The target is a sporulation protein: MTESIAELLAGLQVQRVRAGTGLRLELSGSVTVLVDSDFRLLAAGGVEHFYPQLGTGVSGGLAVLTGSRLTGAAVSPAGGLELAFDSGRRLVVPPDTAEHPWQIIGPDGPLFTAEPGGYLTG

The starting binder is a nanobody, numbered sequentially along its chain: QVQLQESGGGLVQAGGSLRLSCTTSGFLSSKYFLSWFRQAPGEEREFVGRIFNSFPMIRYADSVKGRFTISRDNAKNTFYLQMNSLKTEDTAVYYCAAYLLTSSRRYWGQGTQVTVSS

Co-folded model of the target and the binder:
Amino acid sequence: MTESIAELLAGLQVQRVRAGTGLRLELSGSVTVLVDSDFRLLAAGGVEHFYPQLGTGVSGGLAVLTGSRLTGAAVSPAGGLELAFDSGRRLVVPPDTAEHPWQIIGPDGPLFTAEPGGYLTG
Amino acid sequence: QVQLQESGGGLVQAGGSLRLSCTTSGFLSSKYFLSWFRQAPGEEREFVGRIFNSFPMIRYADSVKGRFTISRDNAKNTFYLQMNSLKTEDTAVYYCAAYLLTSSRRYWGQGTQVTVSS
């Protein structure tokens, strides 16, 4: 399951970063990563924390992801998502026991949904 | 160039089974979905199910779960739709399609008619 997420996402390019009530990474191939819970963006210079439920828009830190290519993806045993980019940045979505923290959407509908408690459905 | 050809359509009685085949060629990328869609007269084309090319990452529409199964034979460059417990509502033209992630392009076969009689 987690190996298929890595193979699916590797090499796809971030075409648009949108934020509203959550983060939306629109990737090449009409693949979209939705993040509906808190997340972090890690870089050499530090860590930036994001809280979508507080209604913050796209920041300069998130805007830099546009044009980046994914180099890796992993799902933690607890159901968190980690994405690695060719810039050296990493996006980290911790697991959430009460909400769907993240989803990956394909051209014909959902591909992976993180369920509460770390369960994955596709 | 990408080509898709369906076969296996026909007339079948309700409760029966039918297997559709889609022969594929001309793919230049390792990242693509292979899908089945169907279109009944006067309706929009409807998703039936899909498989990712590298893994058995398979998803079905709710209306066909438990009755239809997608599988592949990589040696024959063919993927299949096994349809069991067919209902008259399954009557449609069935299309196979490929969606190539690297080019963001979708390609369609010509379709094969499935008719389920009561």

All structures and outcomes here come from computation, and none has been measured.

Round 1 makes two swaps in the binder, F52Y/Y99Q. In CDR2, F52 rests on target L8. In CDR3, Y99 lies against target G29 and P107 and hydrogen-bonds to S30 and the G29 backbone. The modelled interface improves, and this variant becomes the working design. Y52 keeps the L8 contact and adds a hydrogen bond to target E7, while Q99 keeps the packing without the old bonds. Binder K31, L101 and S103 gain hydrogen bonds, and S104 loses one. The added hydroxyl or a resettled CDR3 may be responsible, but the two swaps cannot be separated.

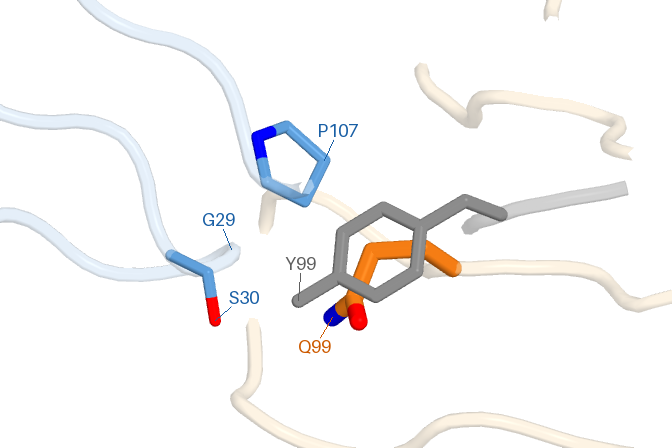
Y99Q, with the old side chain in gray, the new one in orange, and target G29, S30 and P107 in blue. Each close-up shows one of several predicted models, with close polar atoms joined by dashes; the text follows the consensus of the predictions, so the two can differ.

Round 2 tries K31F in CDR1, where the lysine hydrogen-bonds to the backbone of target E7, L8 and A10. Predicted affinity falls sharply, and K31 stays. The variant has no reliable placement on the target. Lysine's ammonium group probably caps the carbonyls exposed at the end of the target helix, which a phenyl ring cannot do.

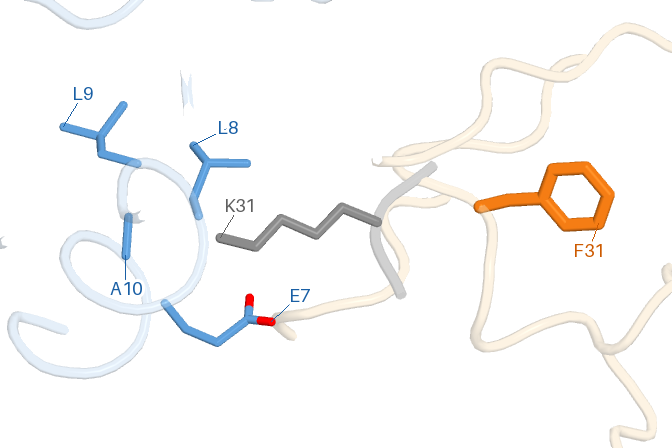
K31F overlaid on the earlier design's pose, with target E7, L8, L9 and A10.

Round 3 brings Y52H/S54T to CDR2. Y52 bonds to target E7 and rests on L8, while S54 only grazes E7. The modelled interface deteriorates severely, and the pair is dropped. No trustworthy pose emerges. Histidine may be too short to replace tyrosine, or threonine's methyl group may crowd the loop.

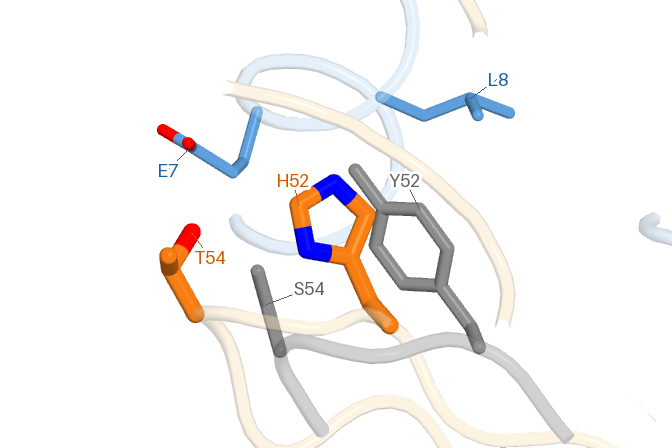
Y52H/S54T beside target E7 and L8.

Round 4, K31S, returns to the lysine that bonds to the backbone of target E7, L8 and A10. Predicted affinity falls steeply, so the lysine remains. The binder's position is again uncertain. Since a small polar residue and a large aromatic one both do badly, the site probably depends on lysine's reach and charge.

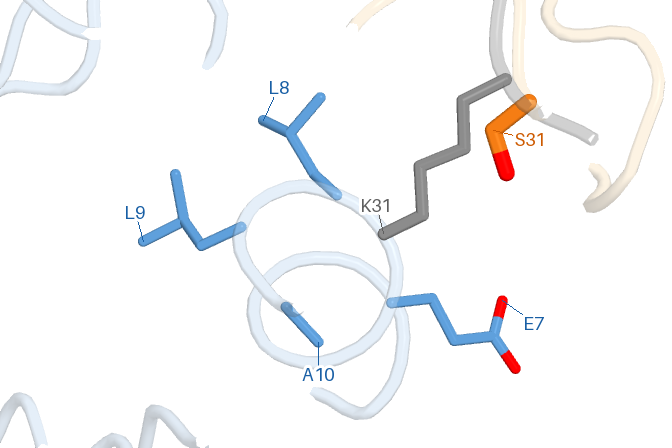
K31S beside target E7, L8, L9 and A10.

Round 5 tests M57S/R59M in CDR2. M57 lies on target L111 and F112, and R59 on P110. Predicted affinity is essentially unchanged, and the working design stands. S57 only brushes L111, M59 meets target G109, and binder F55 trades its contact with target E7 for one with F112. That shift may offset the packing lost at position 57.

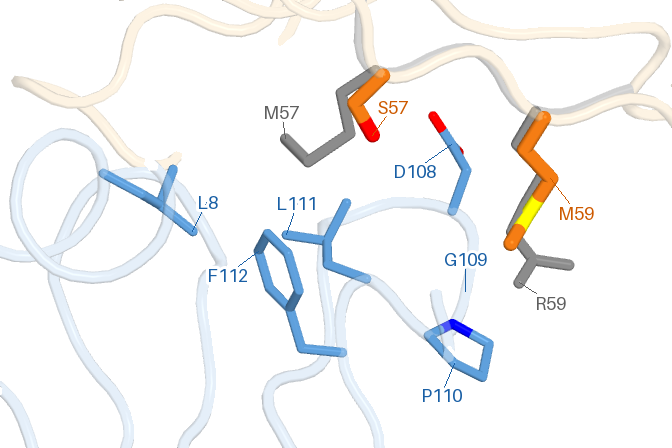
M57S/R59M with target L8 and the stretch from D108 to F112.

In round 6, M57W replaces the same methionine on target L111 and F112. The modelled interface deteriorates, and the swap is discarded. Tryptophan keeps both contacts and also reaches target L8. Binder K31 gains a salt bridge to target E7 but loses its bond to the L8 backbone. The contacts do not clearly explain the loss, though the bulky ring may disturb the fit against the helix.

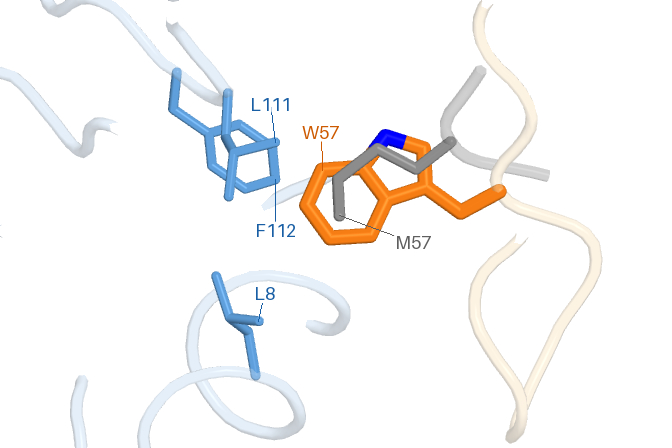
M57W among target L8, L111 and F112.

Round 7 tries M57L at that contact with target L111 and F112. Predicted affinity rises, and L57 joins the working design. Leucine touches the same two residues, so any explanation must go beyond the contacts. Less flexible than methionine, more compact than tryptophan and more hydrophobic than serine, it may simply suit this nonpolar patch better.

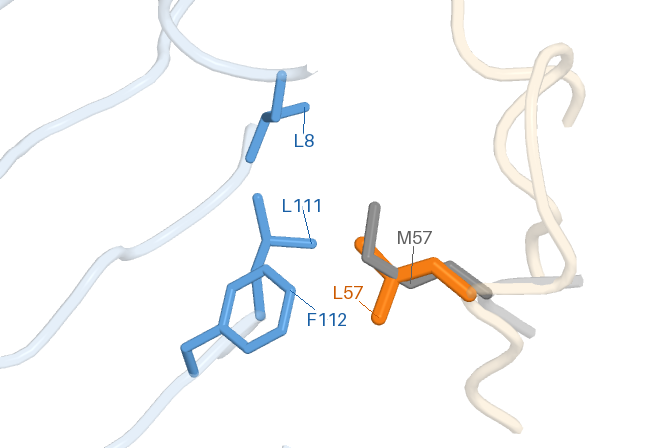
M57L among target L8, L111 and F112.

Round 8 makes L100E/S104D in CDR3. L100 has only marginal contact with target G29, and S104 now hydrogen-bonds to target Q15. The modelled interface improves, and both swaps are carried forward. E100 remains peripheral, whereas D104 keeps the Q15 bond and adds one to the G29 backbone. Binder L101 gains packing against G29 as binder S103 loses its backbone bond there. The new bond from D104 is a plausible cause, although neither swap is tested alone.

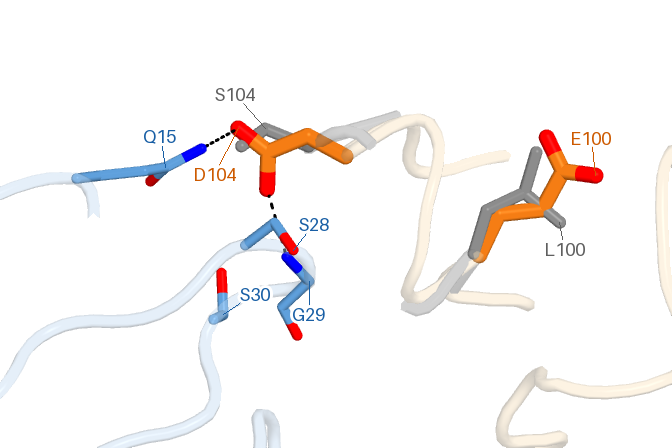
L100E/S104D near target Q15, S28, G29 and S30.

Round 9 applies F55I to a CDR2 ring that sits against target S4 and F112. There is a large fall in predicted affinity, and F55 is retained. Isoleucine touches S4 and E7 but misses F112. Binder S54 also loses its bond to target E7, and binder R59 its packing on target P110. The branched side chain may unsettle the whole loop.

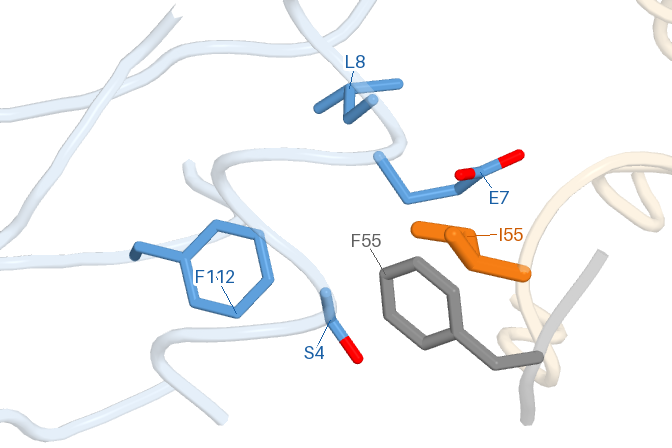
F55I with target S4, E7, L8 and F112.

Round 10 combines F55I/Q99L. In the working design, F55 contacts target S4 and F112, and Q99 contacts G29 and P107. The modelled interface deteriorates greatly, and neither swap is kept. I55 retains only S4, and L99 only G29. Binder R50 and R59 gain contacts, but binder F33 loses target L111, and binder S35 and F37 lose target D108. F55I is already very costly alone, so the effect of Q99L remains unclear.

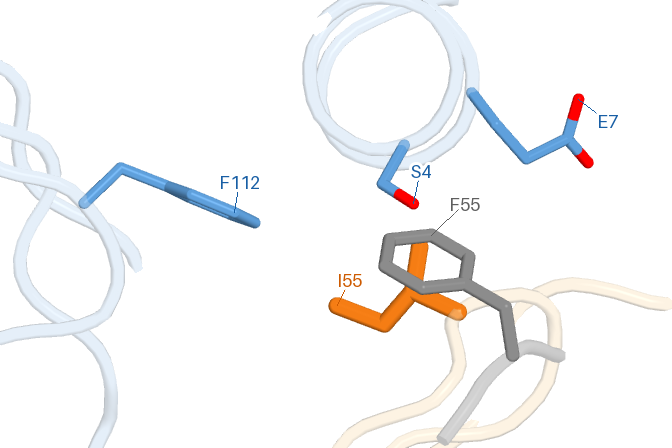
The F55I swap with target S4, E7 and F112.

Round 11 introduces R50E in CDR2, where arginine hydrogen-bonds to the backbone of target P110. Predicted affinity falls far below that of the working design, which is left as it is. The variant cannot be placed with confidence. A carboxylate here would probably be repelled by target D108 and nearby backbone carbonyls.

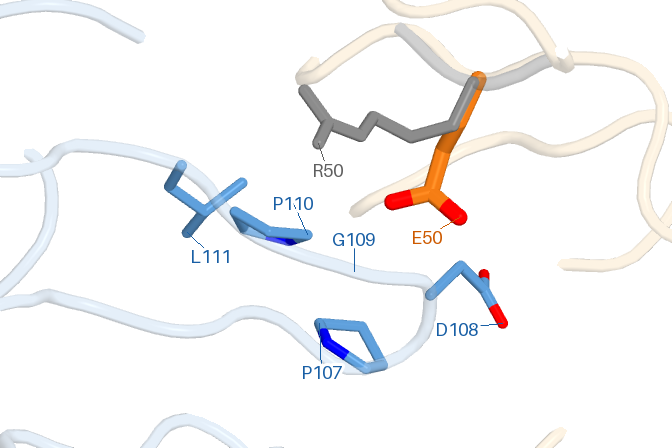
R50E overlaid on the earlier design's pose, with target P107 through L111.

Round 12 makes L101S in CDR3. L101 forms backbone hydrogen bonds with target S28 and G29 and nestles against G29 and V31. The modelled interface deteriorates markedly, so leucine stays. Serine preserves only the backbone bond to G29, and binder K31 loses its salt bridge to target E7 and its bond to L8. Leucine's nonpolar bulk likely anchors the loop, and a new contact between binder F33 and target V31 appears to be no substitute.

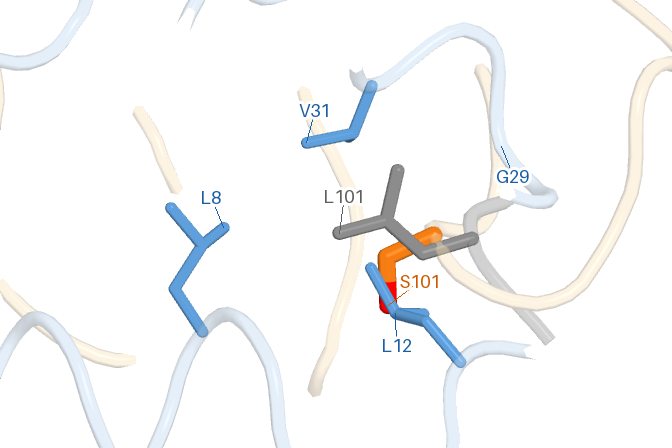
L101S with target L8, L12, G29 and V31.

Round 13 tests S54H/F55H. S54 hydrogen-bonds to target E7, and F55 leans on S4 and F112. Predicted affinity falls, and the pair is set aside. H54 merely rests against E7, while H55 bonds to E7 and keeps S4 but loses F112. Relocating the hydrogen bond may not repay the lost nonpolar contact, though either swap could be at fault.

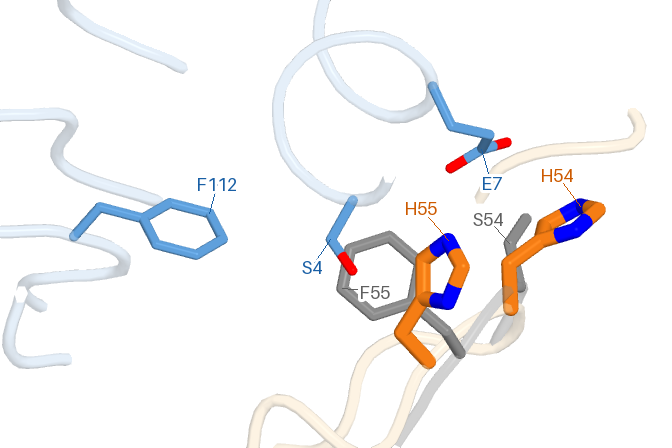
S54H/F55H beside target S4, E7 and F112.

Round 14 makes Y52F/F55A. Y52 lies on target E7 and L8 and bonds to E7, while F55 touches S4 and F112. The modelled interface deteriorates, leaving the working design in place. F52 keeps the packing without the bond, and A55 meets S4 and E7 but not F112. Binder K31 and S54 also lose their polar links to E7, suggesting a weakened network around that glutamate. The loss is milder than with F55I, so removal of the ring alone probably does not explain isoleucine's cost.

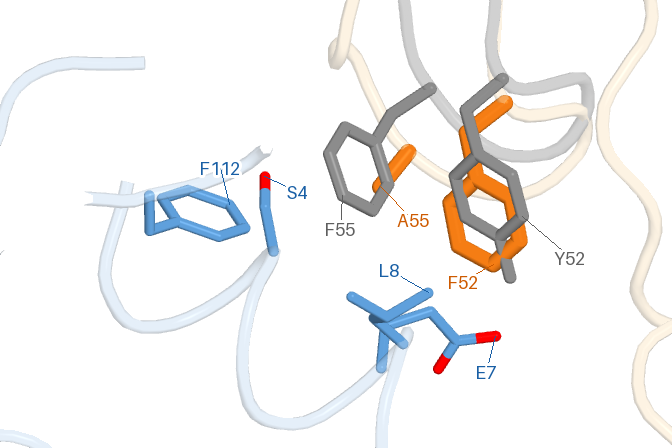
Y52F/F55A with target S4, E7, L8 and F112.

Round 15 tries F33I in CDR1, where the ring spans target L8, P107 and L111. Predicted affinity falls heavily, and F33 is kept. Isoleucine reaches only P107. Binder K31 and Y52 lose their salt bridge and side-chain bond, respectively, to target E7, and binder F55 leaves target F112. The broad ring seems to seat the binder against the helix and the P107 region at once.

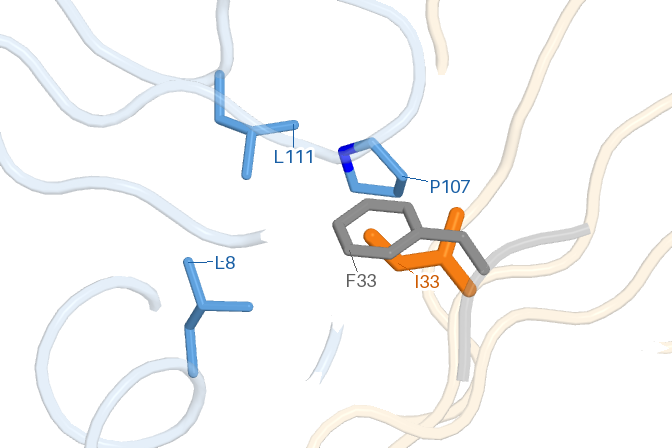
F33I among target L8, P107 and L111.

Round 16, R50S, revisits the arginine bonded to the backbone of target P110. Predicted affinity rises, and S50 enters the working design. Serine makes no lasting contact with the target, and binder R59 takes over the bond to P110. Arginine thus appears dispensable here, which suggests that R50E suffers from the added acid more than from the missing base.

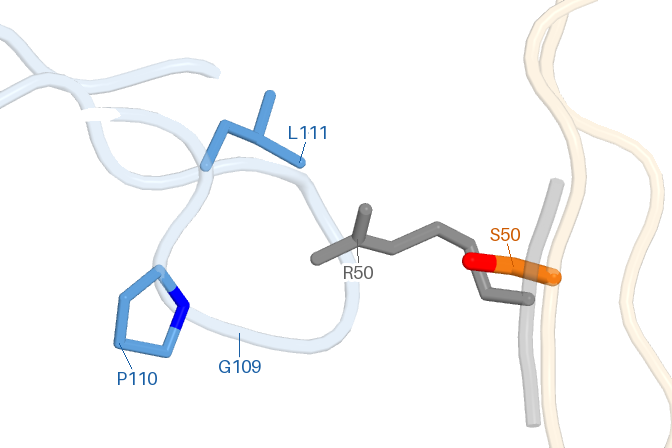
R50S near target G109, P110 and L111.

The best design overall carries R50S/F52Y/M57L/Y99Q/L100E/S104D. Its interface is modelled with confidence, and its predicted affinity is far above that of the start.

Its sequence is: QVQLQESGGGLVQAGGSLRLSCTTSGFLSSKYFLSWFRQAPGEEREFVGSIYNSFPLIRYADSVKGRFTISRDNAKNTFYLQMNSLKTEDTAVYYCAAQELTSDRRYWGQGTQVTVSS

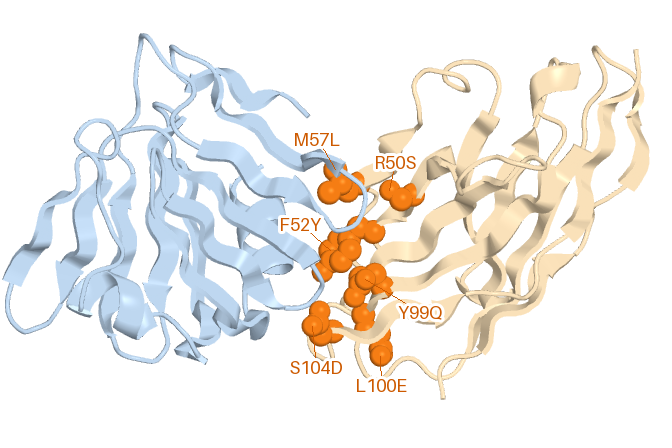
The final complex, with the target in pale blue, the binder in pale orange, and side chains that differ from the start as orange spheres.

The predictions favor a binder that holds three parts of this target together. At the target helix, they favor lysine at binder position 31 to bond to the exposed backbone, with the hydroxyls of Y52 and S54 around target E7. On the nonpolar surface running from that helix to target P107, L111 and F112, they favor phenylalanine at binder positions 33 and 55 and a compact leucine at 57. Alongside, binder S35, F37, F47 and R106 surround target D108, though none is varied, and a small neutral residue at 50 leaves the target P110 backbone to binder R59. At the target's G29 turn, they favor hydrophobic L101 in CDR3, accompanied by Q99, E100 and D104, each of which arrives only as part of a pair.

The swaps to avoid, by the same predictions, are those that remove the lysine at 31, put an acid at 50, replace either ring at 33 or 55 with isoleucine, enlarge 57 to tryptophan, or make 101 small and polar. Paired swaps that disturb binder Y52 or S54 are also disfavored.